Shaping a nanobody against a Bacillus cereus group response regulator

Target response regulator, possibly a single domain: MQKVVLGMKYEPFYKFFLDHFQGDFDICETNINKFEDVNTYVSQYKPEVLIFAEQFLEFEDEDNKDEKIIELIKSLSKNIRVCYMCIRNIDDPFFDQLKELGITDIFYTPEIDMNRIKQQLKKRANKDNVVFYGTTEPIK

Starting nanobody: QVQLQESGGGLVQPGGSLRLSCAASGTTIGRYLVGWYRQAPGKERELVASIVSPDYTDYAESVEGRFTISRDNVKNTLYLQMNSLKPEDTAMYYCRDYVIESWGQGTQVTVSS

Predicted starting complex, target first:
């Protein structure tokens, strides 16, 4: 089973992912509270997959969030597959930066579809298989 | 600015009940990715209950069976129904919307004879 680090707040997300991914992925237990904790656990566990959710983390410097996320991704081993979750508009230019870094698994919606994430992560990471999931809900 | 506003706290006797309410100003609190936390004096803030997805609701072991998280989709209000209250439930209670990413001022719950 692939080893996964959850780059998101421990509560409630650790148990949520563990309950849905049990038997398919080895979810590392991490006590993450803020963005700056993520690299510590990635370095410790050396996972095959990082599921990173910017919206489920607190950032010390919100004004430079995009730069900090890019710095983290650049610091990672190229063998780590990054599944990136966010709540950004589909036309956010930040996505171009992520694609340039080789990120192939991007979910840009507040909806957490665990089956879709699981199915995507069972496929081999491939720059020709870049996946975007976004909201189709109209603004109310 | 978007702010979460908690209400419904108060002083109750052991065994009593309270219902906490939470709404967001300037936007609508989410239908899921929402929860309630509490913080007692000198302790860390702890998760009490959450709605992570439409089919996934979770509770801290200490409150399971006594507390119920729910959402009124017409009023766009998140609730925490607290029954069989105990002195150890005394804390400041905060609602959380993981999309909005801010904390409100909280509402005090005090369980004392």
């Amino acid at each position: 089973m692939q080893k996964v680090v959850l780059g998101m707040k421990y509560e409630p997300f650790y148990k949520f992912f563990l309950d849905h991914f049990q038997g398919d992925f080895d979810i590392c237990e991490t006590n993450i509270n803020k963005f700056e904790d993520v690299n510590t656990y990635v370095s410790q566990y050396k996972p095959e997959v990082l599921i990173f959710a910017e919206q489920f983390l607190e950032f010390e410097d919100e004004d430079n969030k995009d730069e900090k996320i890019i710095e983290l991704i650049k610091s990672l081993s190229k063998n780590i597959r990054v599944c990136y979750m966010c709540i950004r508009n589909i036309d956010d230019p930040f996505f171009d930066q992520l694609k340039e870094l080789g990120i192939t698994d991007i979910f840009y919606t507040p909806e957490i579809d665990m089956n879709r994430i699981k199915q995507q992560l069972k496929k081999r990471a491939n720059k020709d298989n870049v996946v975007f999931y976004g909201t189709t809900e109209p603004i109310k | 600015q978007v702010q979460l506003q908690e209400s419904g706290g108060g002083l109750v006797q052991p065994g009593g009940s309270l219902r906490l309410s939470c709404a967001a100003s300037g936007t609508t609190i989410g239908r899921y990715l929402v929860g309630w936390y509490r913080q007692a004096p000198g302790k860390e803030r702890e998760l009490v209950a959450s709605i992570v997805s439409p089919d996934y609701t979770d509770y801290a072991e200490s409150v399971e069976g006594r507390f119920t998280i729910s959402r009124d989709n017409v009023k766009n209000t998140l609730y925490l129904q607290m029954n069989s209250l105990k002195p150890e439930d005394t804390a400041m209670y905060y609602c959380r919307d993981y999309v909005i990413e801010s904390w409100g001022q909280g509402t005090q719950v005090t369980v004392s004879s």

The target site combines hydrophobic residues, including Pro12, Phe13, Phe16, Phe56, Ile87 and Ile112, with acidic ones, including Asp19, Glu58, Glu62 and Glu111, and several lysines. The binder meets it with its framework and its variable loops, CDR1, CDR2 and CDR3. All structures and binding effects here are computed, not measured.

Numbering is sequential along each chain and follows no antibody scheme. Mutations are always in the binder, and each step is compared with the running best, initially the starting nanobody.

Problem 1. What do p.Leu33Phe in CDR1 and p.Asp58Val in CDR2 do?

Solution. Predicted affinity is lower, so both are dropped. Originally, binder Leu33 rests against target Phe13, Phe56, Pro110 and Ile112, and binder Asp58 forms a salt bridge with target Lys15. Valine cannot keep that bridge, but the variant cannot be placed reliably, leaving the cause uncertain.

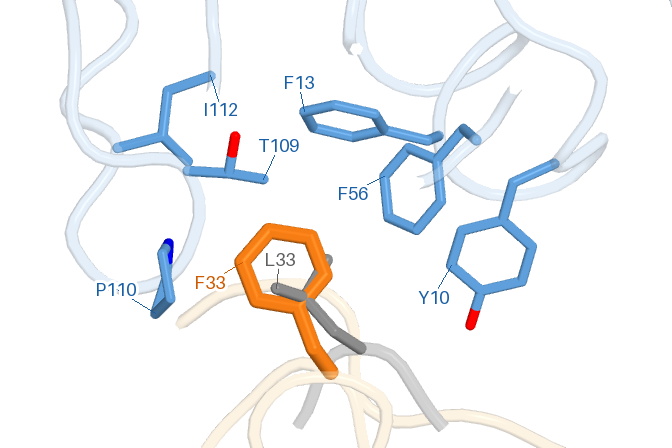
Mutation p.Leu33Phe, with the old side chain gray, the new one orange, and target residues including Phe13, Phe56 and Ile112 blue. These views use one predicted model apiece and draw its polar contacts as dashes; the text goes by what most predictions agree on, which may be fewer bonds.

Problem 2. What if p.Leu33Phe and p.Asp58Val come with p.Glu101Arg in CDR3?

Solution. This is a far better predicted binder and becomes the running best. Binder Glu101 sat near the like-charged target Glu62. Arginine forms a salt bridge there, lies against target Phe59 and hydrogen-bonds to the target backbone at Glu54, Gln55 and Leu57, despite nearby target Lys65. Binder Phe33 touches target Phe56 and Ile112, binder Val58 meets target Pro12, and binder Arg96 gains a bridge to target Glu58. Only p.Glu101Arg separates this variant from step 1, so it earns the credit, probably by turning repulsion into attraction.

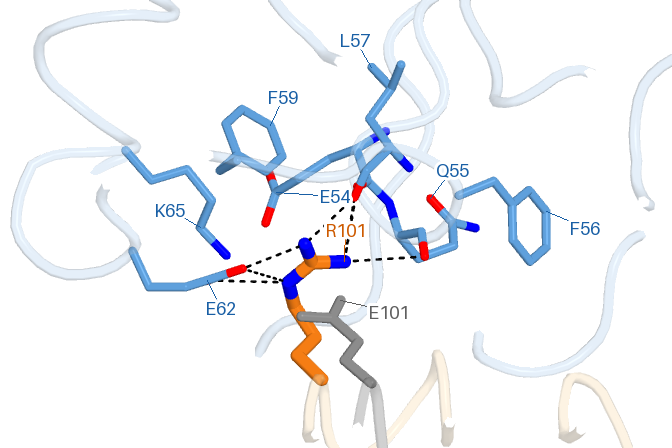
Mutation p.Glu101Arg with target Glu54, Gln55, Leu57, Phe59, Glu62 and Lys65.

Problem 3. How do p.Val34Thr in CDR1 and p.Thr57Ile in CDR2 fare?

Solution. They are expected to hurt and are not kept. Neither position steadily touches the target, before or after. Elsewhere, binder Val52 loses target Phe13 while binder Tyr56 gains a hydrogen bond to target Asp19, which offers no clear explanation.

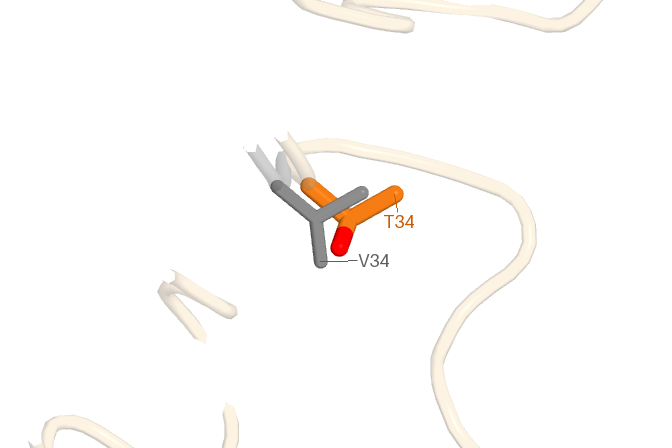
Mutation p.Val34Thr, with no target residue close enough to draw.

Problem 4. What about p.Gly30Ser in CDR1 with p.Thr57Ile?

Solution. Predicted affinity is higher, and both join the running best. Neither position has a steady target partner in either design, so contacts do not explain the gain. Serine might stiffen the loop relative to glycine, but that is conjecture.

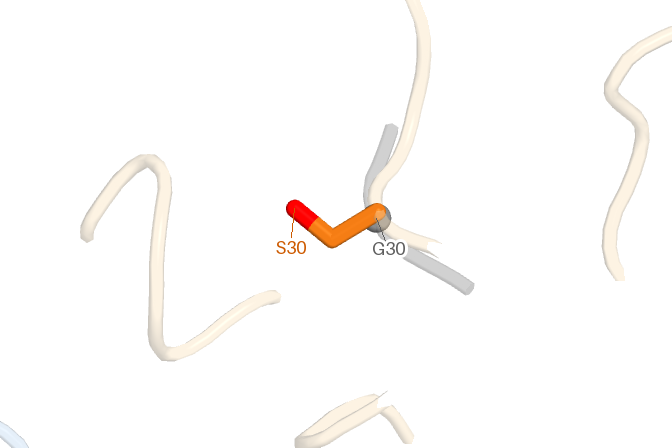
Mutation p.Gly30Ser, with no target residue within drawing range.

Problem 5. What follows from p.Tyr56Val in CDR2 and p.Val99Ser in CDR3?

Solution. The variant is a much poorer predicted binder and is discarded. Binder Val56 still touches target Phe16 but lacks the tyrosine's hydrogen bond to its backbone. Binder Ser99 only grazes target Ile87, where valine fitted closely. Both smaller side chains may cover this hydrophobic surface less well.

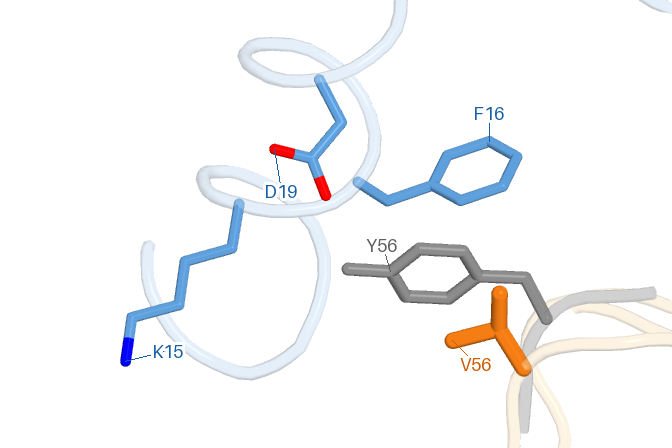
Mutation p.Tyr56Val with target Lys15, Phe16 and Asp19.

Problem 6. How does the binder respond to p.Phe33Asn, p.Ser50Asp in CDR2 and p.Arg101Lys?

Solution. Predicted affinity is far lower, so the running best stands. Binder Asn33 gives up the ring's packing against target Phe56 and Ile112. Binder Asp50 keeps target Pro12 and adds a hydrogen bond to target Tyr10. Binder Lys101 retains the bridge to target Glu62 but loses the backbone bonds and target Phe59. Charge alone may not replace arginine, though the mutations' effects cannot be separated.

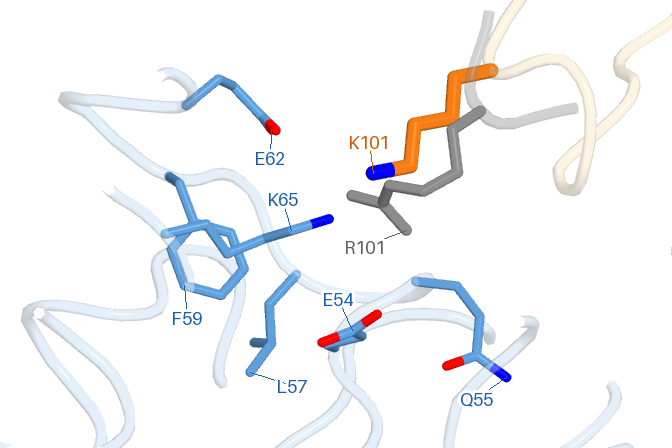
Mutation p.Arg101Lys with target Gln55, Leu57, Phe59 and Glu62.

Problem 7. What happens with p.Ser50Ile, p.Tyr56Met and p.Arg101Ile?

Solution. Together they are expected to hurt greatly, and none is kept. Binder Ile50 still meets target Pro12, and binder Met56 touches target Lys15 and Phe16 without the former hydrogen bond. Binder Ile101 settles against target Ile87, a hydrophobic contact that probably cannot repay arginine's lost polar bonds.

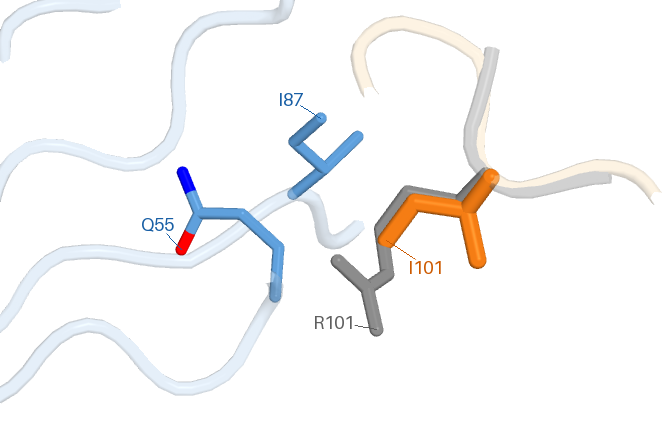
Mutation p.Arg101Ile with target Gln55 and Ile87, the old binder overlaid on the new pose.

Problem 8. What is the effect of p.Phe33Leu with p.Arg101Asp?

Solution. A far poorer predicted binder results and is set aside. Binder Leu33 keeps target Phe56 and Ile112, but binder Asp101 merely brushes target Gln55 and Ile87. Binder Arg96 and Tyr98 also lose their bonds to target Glu58. Returning a negative charge to this acidic region is the likelier cause.

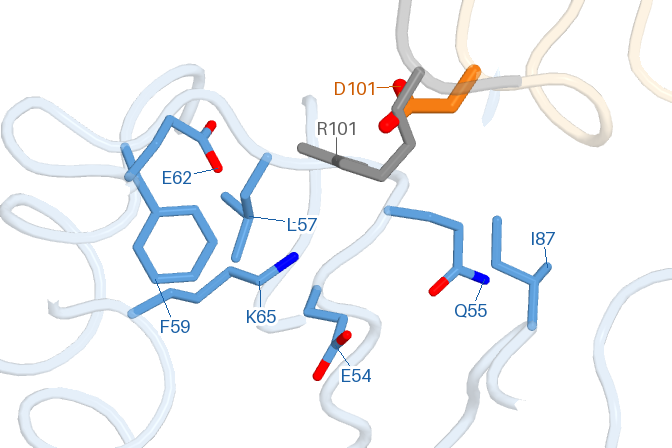
Mutation p.Arg101Asp with target Gln55, Phe59, Glu62 and Ile87.

Problem 9. How do p.Val52Leu, p.Ser53His and p.Tyr56Ser, all in CDR2, fare?

Solution. Predicted affinity is lower, and the running best stays. Binder Leu52 keeps target Pro12, Phe13 and Phe16, and binder His53 and Ser56 still touch that Phe16. The tyrosine's ring and its bond to the target backbone are gone, which may explain the decline.

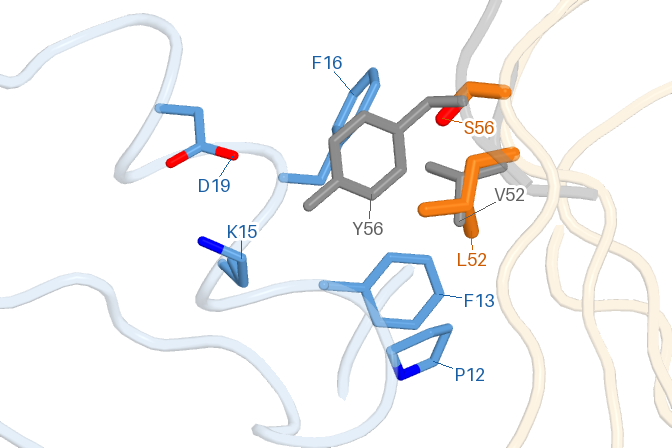
Mutations p.Val52Leu and p.Tyr56Ser with target Pro12, Phe13, Phe16 and Asp19.

Problem 10. What comes of p.Phe33Tyr with p.Tyr98Ser in CDR3?

Solution. The pair is expected to hurt substantially and is dropped. Binder Tyr33 adds a hydrogen bond to the backbone of target Pro110. However, binder Tyr98 had hydrogen-bonded to target Lys9 and Glu58 and lain against target Phe13 and Phe56. Serine loses those bonds and scarcely reaches the rings, probably outweighing any gain.

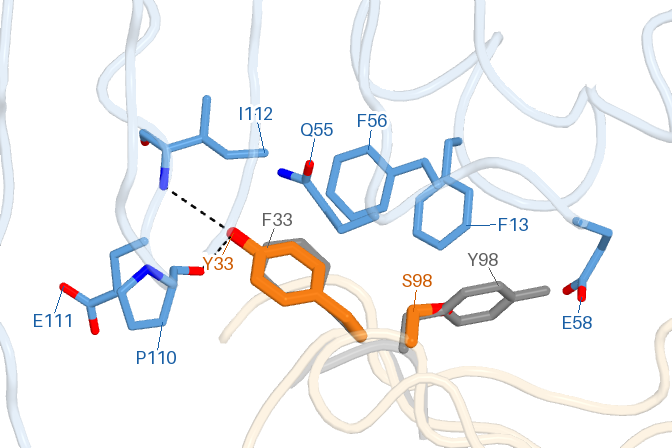
Mutations p.Phe33Tyr and p.Tyr98Ser with target Phe13, Phe56, Glu58 and Pro110.

Problem 11. What comes of p.Phe33Tyr with p.Ser53Arg?

Solution. The pair is expected to help and enters the running best. Binder Tyr33 keeps target Phe56 and Ile112, adds target Ile87 and Pro110, and hydrogen-bonds to the latter's backbone. Binder Arg53 preserves serine's contact with target Phe16 and forms a salt bridge with target Glu111, which also gains a hydrogen bond from binder Tyr32. Both mutations add polar bonds while retaining packing, so either could contribute.

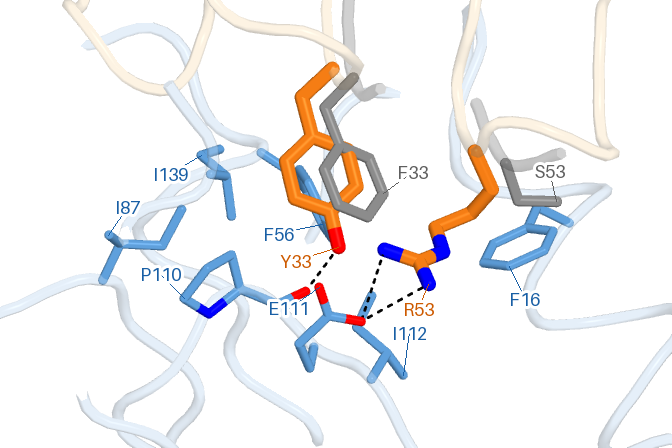
Mutations p.Phe33Tyr and p.Ser53Arg with target Phe16, Phe56, Pro110 and Glu111.

Problem 12. What do p.Tyr56Leu and p.Arg101Asn do?

Solution. Predicted affinity is much lower, so neither stays. In the running best, binder Tyr56 lies against target Phe16 and now hydrogen-bonds to target Asp19, while binder Arg101 pairs with target Glu62. The variant's placement is unreliable, so blaming the missing hydroxyl and charge is only an inference.

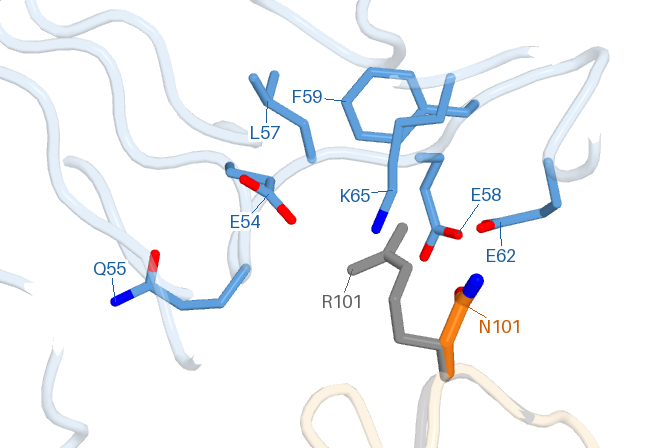
Mutation p.Arg101Asn overlaid on the earlier design's pose, with target Gln55, Phe59 and Glu62.

Problem 13. And p.Tyr56Leu with p.Arg101Trp?

Solution. This too is a far poorer predicted binder and is discarded. Again, no trustworthy arrangement reveals the new contacts. Tryptophan offers bulk but cannot reproduce arginine's salt bridge with target Glu62, a plausible part of the loss.

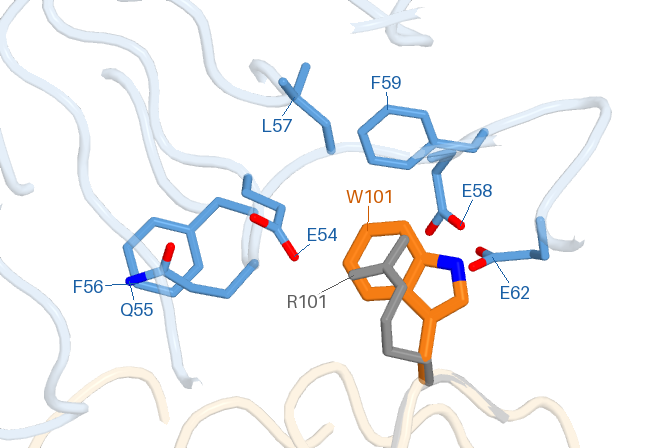
Mutation p.Arg101Trp overlaid on the earlier design's pose, with target Gln55, Phe59 and Glu62.

Problem 14. How do p.Val52Leu and the CDR3 mutations p.Arg96Lys and p.Arg101Trp fare?

Solution. They are expected to hurt severely and are not carried forward. Binder Leu52 keeps valine's partners, but the shorter binder Lys96 hardly reaches target Glu58. Binder Trp101 leans on target Gln55 and Glu62 without arginine's polar bonds. Binder Tyr32, Tyr33 and Arg53 also lose their bonds to target Pro110 or Glu111, suggesting a wider disturbance.

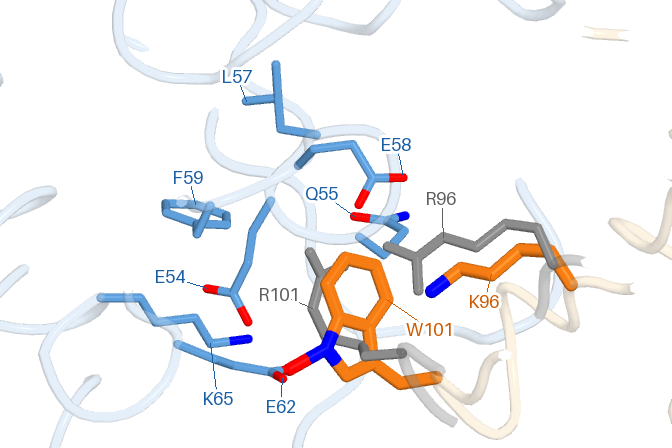
Mutations p.Arg101Trp and p.Arg96Lys with target Gln55, Glu58 and Glu62.

Problem 15. What follows from p.Arg53Ser and p.Tyr98Asp?

Solution. Predicted affinity is far lower, leaving the running best unchanged. Binder Ser53 loses the bridge to target Glu111 and only skims target Phe16. Binder Asp98 pairs with target Lys9 and touches target Phe56, but gives up target Phe13 and Glu58. The new salt bridge apparently cannot offset these losses.

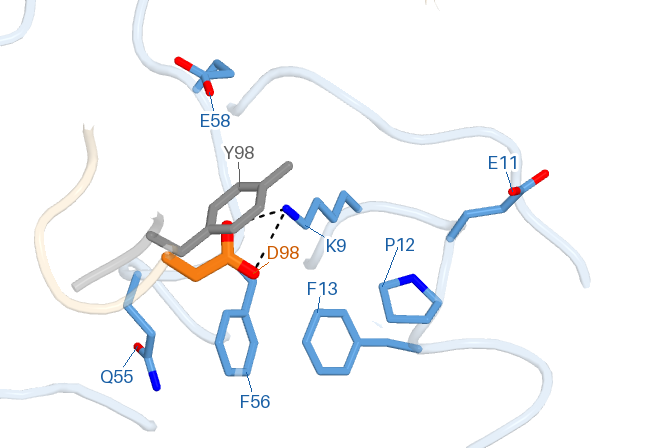
Mutation p.Tyr98Asp with target Lys9, Phe13, Phe56 and Glu58.

The overall best comes from step 11. It is a far better predicted binder than the start, with a confidently modelled interface, and carries p.Gly30Ser, p.Leu33Tyr, p.Ser53Arg, p.Thr57Ile, p.Asp58Val and p.Glu101Arg.

Final nanobody: QVQLQESGGGLVQPGGSLRLSCAASGTTISRYYVGWYRQAPGKERELVASIVRPDYIVYAESVEGRFTISRDNVKNTLYLQMNSLKPEDTAMYYCRDYVIRSWGQGTQVTVSS

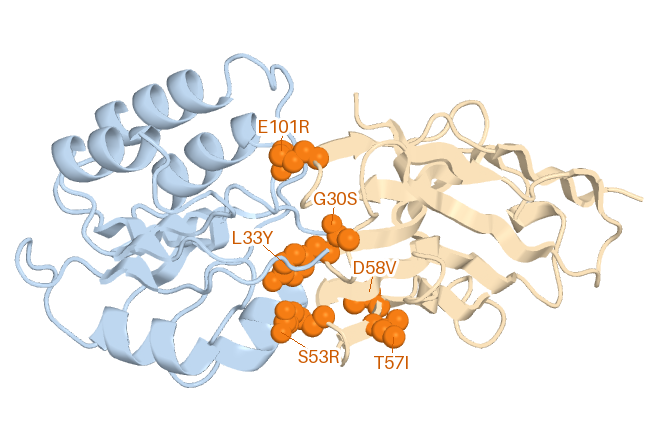
The final complex, with the target pale blue, the binder pale orange and side chains that differ from the start as orange spheres.

Against this target, the predictions most clearly favor arginine at binder position 101, where it pairs with target Glu62 and bonds to the neighboring loop backbone. With less direct support, they favor binder Arg96 and Arg53 opposite target Glu58 and Glu111, and tyrosines at binder positions 33, 56 and 98, which combine hydrophobic packing with hydrogen bonds. Binder Val52 and Val99 supply nonpolar cover around target Phe13 and Ile87, respectively.

The predictions argue against an acidic residue at binder position 101, and every variant that replaces its arginine fares much worse, even with lysine. They also disfavor small side chains at binder positions 56 and 98. These replacements all come with other mutations, so their individual costs remain uncertain.